# Shaping an antibody interface against a PaaX-like Cas2-like domain

The target is a protein from the Parcubacteria group that contains a transcriptional repressor PaaX-like central Cas2-like domain; the sequence used here may represent only one domain. Its binding site combines largely hydrophobic strand residues with polar and charged side chains on nearby loops and helices.

Target sequence: MLYRIDEIQLKKPTIWDKKWRLIMFDIPHNKKASRDALRAKLRQLDFYPLQKSVFVTPYPCEDEIDFIGSVFGVRSHILILSLPTFSEDGTWQNYFNLKKL

Starting antibody Fv: VH: QVQLVQSGAEVRKPGASVKVSCKASGDTNNLTIISWVRQAPGQGLEWMGGIFPTQNKPNYAQAFQGRVTITANESTSTAYMELSSLRSEDTAIYYCARQLILEPGKVYWGAGTLVTVSS VL: DIQMTQSPSTLSASIGDRVTITCRASEGIDDDLAWYQQKPGKAPKLLIYKASSLQSGAPSRFSGSGSGTDFTLTISSLQPDDFATYYCQQSELRRPTFGGGTKLEIK

A model of the two together, with the target as the first chain:
């Protein structure tokens, strides 16, 4: 199990489906170590941090988040929102190099 | 511009329930959270809970867990807050607030709904 | 929940005074802090978001500072319109929480 968590990667399709995925979590303080591990893993996977507990990616990630959340024992504290692209998302598109598309 | 229209003032007896509505108009943006915040006379602001309308996923303050139910209807752009087992201490103005997820400077507040609980 | 400790609870000041209000979070919140002004009978009004960003239309005499756990709202020269109650809010989207408030009164 731990070896798979260290190897997990997001699939990054060459054609963006014009959707954002927000990863939001509300992990209680008595699970702080798991919260910190989740946050570190999201940064390792190049999610863009909006807040300490809010991250965004343009890539499909539900299966990967399900796995990560299960490994850290916090899946029930994670909410995934799917959002359409919008006119003011240029900073995010630049971060993920999406404008060439 | 976004306007939040809340339902009118309510009077209830102790032990009853009350349901307050909050309708957003002039807004097509789905990137929001709706929060409910109350303020008892002479007291501070107290966050009760919120909902992500597109996911219909409520979250509640610990103090209100079990007494509050927050729901949303996307097709009417309306959120609801129901508070049960009312006590006189629940007399307050109940505000809804609409926060744009991506623009922290854009928060829209309703005018508030007075709920009076008296025997 | 993250507790927000706001001080002082009441502040008496004169027009022209420099006023400072503080807010402390029970754990680090980076810069996810807002300041609200509220006058009697009205909904709260956002003044500062992200700890230090002044809301459009707010007077430039208002400023916010801090990050992590310790935050400050400053009014550089108090005006008659500034007598109100001020609230800090840790503004994480899932579970925001308010400070207890500071009532700013005329001396």
């Amino acid at each position: 199990m731990l070896y798979r968590i260290d190897e997990i990667q997001l699939k990054k399709p060459t054609i963006w489906d014009k959707k954002w995925r927000l990863i939001m979590f509300d992990i209680p303080h008595n699970k702080k170590a798991s919260r910190d591990a989740l946050r570190a893993k999201l940064r390792q996977l190049d999610f863009y941090p909006l807040q300490k507990s809010v991250f965004v990616t343009p890539y499909p990630c539900e299966d990967e988040i399900d796995f990560i959340g299960s490994v850290f024992g916090v899946r029930s504290h994670i909410l995934i929102l799917s959002l359409p692209t919008f006119s003011e998302d240029g900073t995010w598109q630049n971060y993920f190099n999406l404008k060439k598309l | 511009q976004v306007q939040l229209v809340q339902s009118g003032a309510e009077v209830r007896k102790p032990g009853a329930s009350v349901k307050v509505s909050c309708k957003a108009s002039g807004d097509t943006n789905n990137l929001t959270i709706i929060s409910w915040v109350r303020q008892a006379p002479g007291q501070g602001l107290e966050w009760m809970g919120g909902i992500f309308p597109t996911q219909n996923k409520p979250n509640y303050a610990q103090a209100f867990q079990g007494r509050v139910t927050i729901t949303a209807n996307e097709s009417t752009s309306t959120a609801y807050m129901e508070l049960s087992s009312l006590r006189s201490e629940d007399t307050a103005i109940y505000y809804c607030a609409r926060q744009l997820i991506l623009e922290p400077g854009k928060v829209y507040w309703g005018a508030g709904t007075l709920v009076t609980v008296s025997s | 929940d993250i507790q927000m400790t706001q001080s002082p609870s009441t502040l008496s000041a004169s027009i022209g005074d420099r006023v400072t209000i503080t807010c402390r979070a029970s754990e680090g919140i980076d810069d996810d802090l807002a300041w609200y002004q509220q006058k009697p009978g009205k909904a709260p009004k956002l003044l500062i978001y992200k700890a230090s960003s002044l809301q459009s239309g707010a007077p430039s005499r208002f400023s916010g500072s801090g990050s992590g756990t310790d935050f400050t709202l400053t009014i550089s020269s108090l005006q008659p319109d500034d007598f109100a109650t001020y609230y800090c809010q840790q503004s994480e989207l899932r579970r925001p929480t308010f400070g207890g408030g500071t009532k700013l009164e005329i001396k």

All structures and effects on binding are computed rather than measured, and each outcome reflects how a predictive model judges the interface. Numbering is sequential along each chain, and antibody residues are labelled heavy or light.

At the start, heavy F52, Q55 and K57 in CDR-H2 cover a patch formed by target M24, L79 and L81. The light chain meets target Q51 and K52, and forms salt bridges from light E27 to target R35 and from light R95 to target D26.

## 1. Heavy P104F

In the prediction, heavy P104F seems to help binding, and the mutant becomes the running best. The CDR-H3 proline has no stable contact, whereas phenylalanine rests against target L50 and Q51, probably because its ring reaches further. Light D32 and K50 also gain hydrogen bonds to the target backbone nearby.

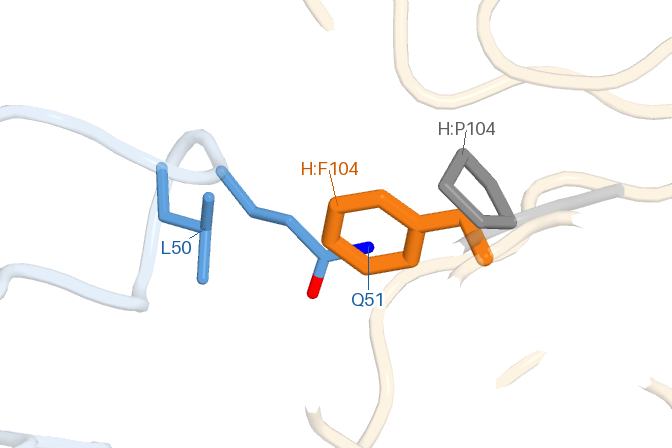
Heavy P104F, with the old side chain in gray, the new one in orange, and target L50 and Q51 in blue. Each close-up shows one of several predicted models, with close polar atoms joined by dashes; only those that persist from model to model count as bonds in the text.

## 2. Light E92N

For binding to the target, light E92N is predicted to be inconsequential, so the running best stands. The CDR-L3 glutamate hydrogen-bonds to target S53 and the backbone of target K52 and S53. Asparagine bonds to target Q51 and S53, suggesting that a neutral polar group can substitute here.

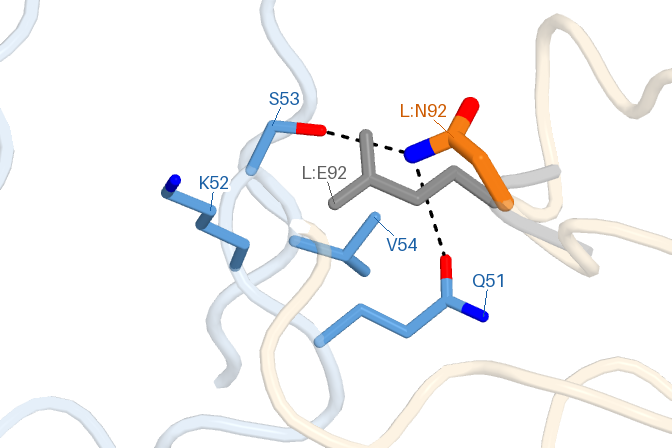
Light E92N beside target Q51, K52, S53 and V54.

## 3. Heavy P53L and light L93V

Given heavy P53L and light L93V, the model expects improved binding, and both are carried forward. Neither residue at heavy position 53 engages the target steadily. In CDR-L3, valine keeps the backbone hydrogen bond to target Q51 but gives up leucine's packing against it, while light D32 shifts its hydrogen bond from target K52 to Q51. These contacts neither clearly explain the gain nor assign it to one mutation.

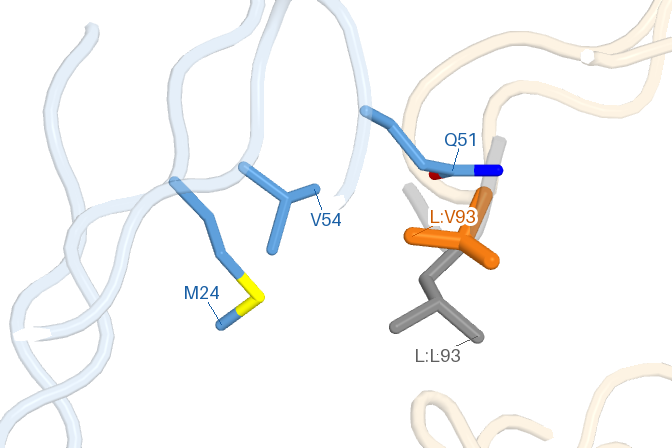
Light L93V with target M24, Q51 and V54.

## 4. Heavy N59R

Heavy N59R appears to hurt modelled binding and is not retained. The CDR-H2 asparagine hydrogen-bonds to target D26. Arginine could in principle pair with that acid, but it only grazes target M24, and heavy F52 and I101 lose hydrophobic contacts. The longer side chain probably fits this space poorly.

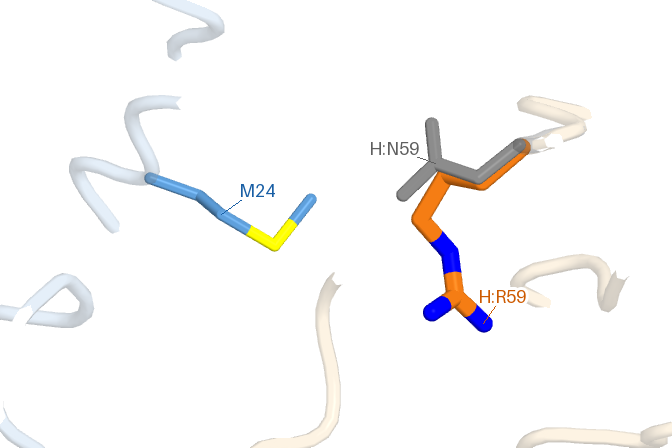
Heavy N59R near target M24, with the old binder laid onto the new pose.

## 5. Heavy F104V

For predicted binding, heavy F104V is harmful, and phenylalanine stays. Its ring lies against target Q51, whereas valine, like the original proline, finds no lasting contact. Together the three variants suggest that this position needs reach as well as hydrophobicity.

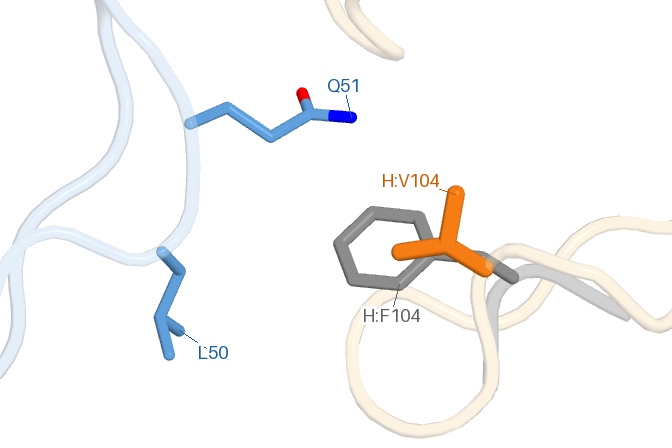
Heavy F104V beside target L50 and Q51.

## 6. Heavy N30D and F52D, light K50R and E92D

With heavy N30D and F52D and light K50R and E92D, the model expects greatly diminished binding, leaving the running best unchanged. Beforehand, heavy F52 covers target M24, L79 and L81, light E92 bonds to target S53, and heavy N30 and light K50 are peripheral. The mutant cannot be placed reliably. Putting a carboxylate on a hydrophobic patch is a plausible cause, although it is not tested alone.

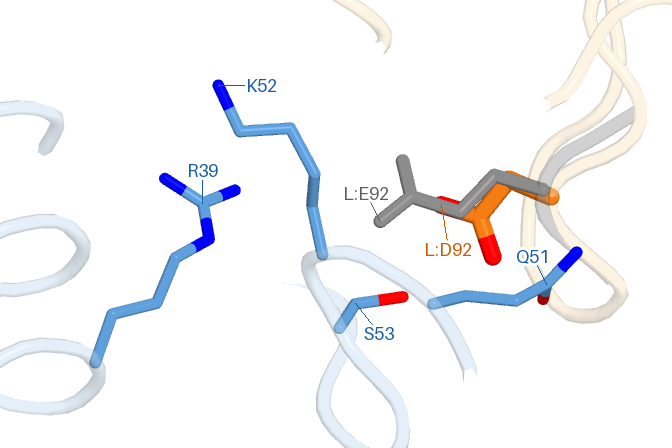
Light E92D, laid onto the earlier design's pose, with target R39, Q51, K52 and S53.

## 7. Heavy Q55R and K57Y, light R94F and P96K

Together, heavy Q55R and K57Y and light R94F and P96K seem to help predicted binding, and all enter the running best. Heavy R55 trades glutamine's contact with target L81 for a hydrogen bond to the backbone of target I80. Heavy Y57 replaces a loosely engaged lysine, leaning on target L79 and hydrogen-bonding to target D26. Light F94 keeps arginine's contacts with target M24 and D26 and reaches target L79 in place of F25; light position 96 remains unengaged.

Elsewhere, light D30 gains a salt bridge to target R39, and heavy E103 no longer lies close to the like-charged target E88. Aromatic rings plausibly suit the hydrophobic strands, but the individual contributions cannot be separated.

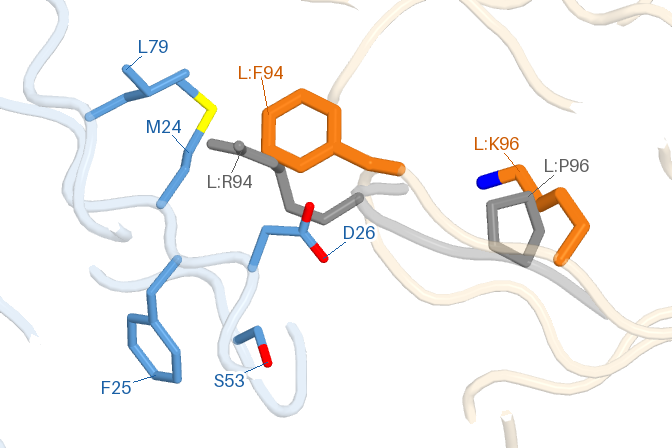
Light R94F and P96K with target M24, F25, D26, S53 and L79.

## 8. Heavy I101W and light S91Q

Heavy I101W with light S91Q is predicted to be very harmful to binding, and neither is kept. In CDR-H3, isoleucine touches target M24, whereas tryptophan meets target Q51 and V54. Light position 91 retains its backbone hydrogen bond to target Q51. Heavy L102 and F104 lose contact with target L22 and Q51 respectively, suggesting that the added bulk displaces useful neighbours.

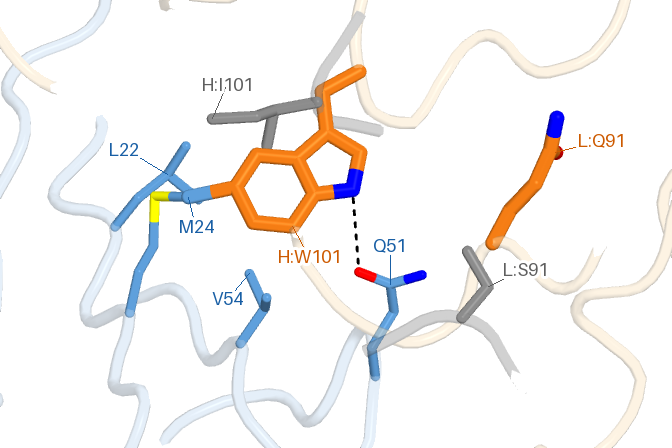
Heavy I101W and light S91Q with target L22, M24, Q51 and V54.

## 9. Heavy F52N and light D32V

Given heavy F52N and light D32V, expected binding is much diminished, and the running best stands. The mutations remove the ring over target M24 and L79 and the CDR-L1 aspartate that contacts target Q51 and bonds to the backbone of target K52. No dependable bound arrangement emerges, and either loss could be responsible.

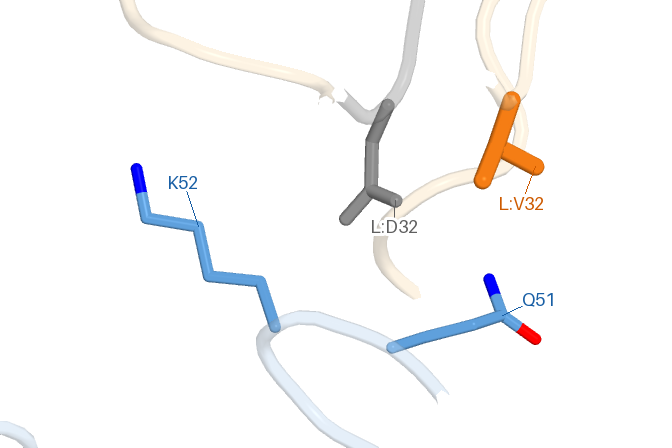
Light D32V with target Q51 and K52.

## 10. Light E27I, D32S, V93I and R95V

Light E27I, D32S, V93I and R95V seem to hurt computed binding severely and are discarded. Light I27 loses glutamate's salt bridges to target R35 and K52, light V95 loses the bridge to target D26, and light S32 disengages from target Q51 and K52. Light I93 preserves valine's contact with target V54. The loss of complementary charges is a likely explanation.

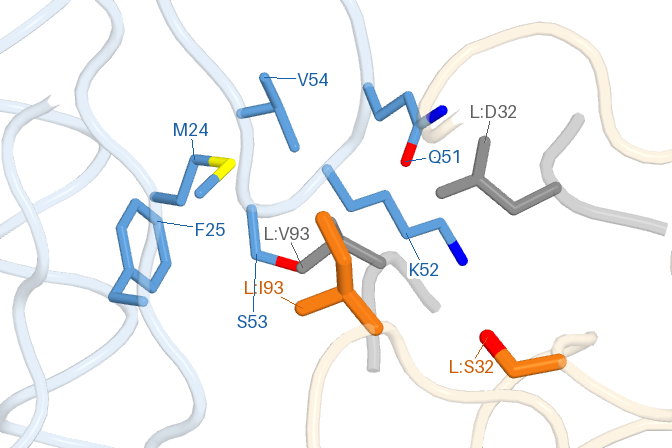
Light V93I and D32S with target M24, F25 and Q51 to V54.

## 11. Heavy I101G and light D30Q

For binding to the target, heavy I101G with light D30Q is predicted to be strongly detrimental, so both are dropped. Glycine has no side chain to set against target M24. Glutamine lacks the charge that pairs with target R39 and merely brushes target L50 to K52. Light E27 also loses its bridge to target R35, so both packing and electrostatics may suffer.

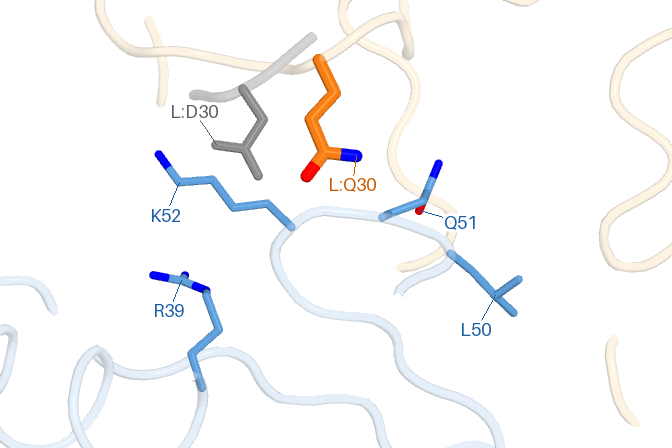
Light D30Q with target R39, L50, Q51 and K52.

## 12. Light E27L and F94W

With light E27L and F94W, the model expects far weaker binding, and the running best is retained. Leucine cannot reproduce glutamate's hydrogen bond to target H29 or its bridges to target R35 and K52. Tryptophan may be too large for phenylalanine's place against target M24, D26 and L79. The mutant's position is too uncertain to distinguish these explanations.

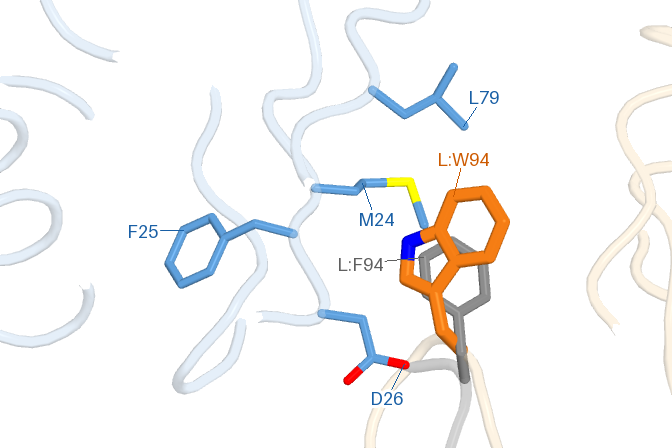
Light F94W with target M24, F25, D26 and L79.

## 13. Heavy Y57N and I101V, light G28F and V93A

Heavy Y57N and I101V with light G28F and V93A appear to damage predicted binding greatly and are not adopted. Heavy N57 loses tyrosine's bond to target D26 and scarcely reaches target L79. Heavy V101 still touches target M24, light F28 keeps the backbone bond to target K52, and light A93 meets target M24 and S53 instead of V54. The missing tyrosine may matter, as may the lost bridge from light D30 to target R39.

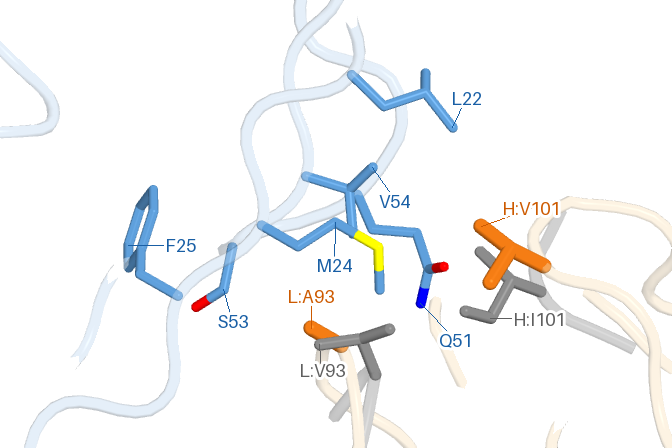
Light V93A and heavy I101V with target L22, M24, F25, Q51, S53 and V54.

## 14. Light E92R and R95Y

For modelled binding, light E92R with R95Y is very harmful, and neither is carried forward. In the running best, light E92 only skims target Q51, while light R95 pairs with target D26. The model finds no convincing placement for the mutant. Removing that salt bridge and adding positive charge near target K52 could both contribute.

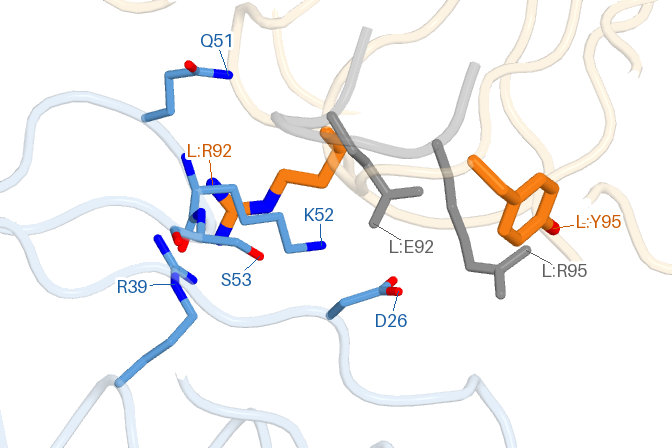
Light E92R and R95Y, laid onto the earlier design's pose, with target D26, R39 and Q51 to S53.

## 15. Heavy Q99S

Given heavy Q99S, the model expects improved binding, and the mutant becomes the running best. Neither side chain at this CDR-H3 position makes a persistent target contact, yet light E92 regains hydrogen bonds to the side chain and backbone of target S53. The effect is presumably indirect, perhaps through how the loops settle together.

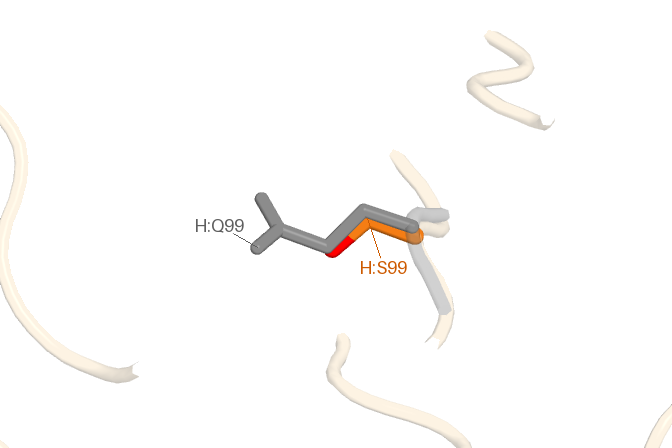
Heavy Q99S, with no target residue close enough to be drawn.

## The resulting design and the target's preferences

The heavy Q99S mutant is the best design overall, with a confidently modelled interface and far better predicted binding than the start. It carries heavy P53L, Q55R, K57Y, Q99S and P104F, and light L93V, R94F and P96K.

Final sequence: VH: QVQLVQSGAEVRKPGASVKVSCKASGDTNNLTIISWVRQAPGQGLEWMGGIFLTRNYPNYAQAFQGRVTITANESTSTAYMELSSLRSEDTAIYYCARSLILEFGKVYWGAGTLVTVSS VL: DIQMTQSPSTLSASIGDRVTITCRASEGIDDDLAWYQQKPGKAPKLLIYKASSLQSGAPSRFSGSGSGTDFTLTISSLQPDDFATYYCQQSEVFRKTFGGGTKLEIK

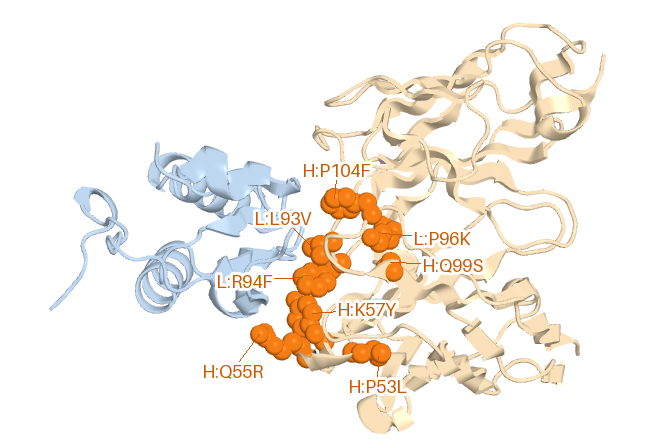
The final complex, with the target in pale blue, the binder in pale orange and side chains that differ from the start as orange spheres.

The predictions favor hydrophobic coverage of the target's strands. Aromatic heavy F52, heavy Y57 and light F94 gather around target L79, while aliphatic heavy I101, heavy L102 and light V93 meet target M24, L22 and V54 respectively. Heavy F104 supplies a ring against target Q51, a preference supported by single mutations.

Around this core, they favor matched charges and hydrogen bonds. Acidic light E27 and D30 face target R35 and R39, while basic light R95 and the short amide of heavy N59 engage target D26. Light D32 and a polar side chain at light position 92 hold target Q51 to S53, and heavy R55 bonds to the backbone of target I80. Away from direct contact, serine is preferred to glutamine at heavy position 99.

The predictions disfavor arginine at heavy position 59 and short side chains at heavy position 104. Less certainly, because the evidence comes from combined mutations, they argue against polar replacements for heavy F52, much larger or smaller residues at heavy position 101, and removal of the light chain's salt bridges.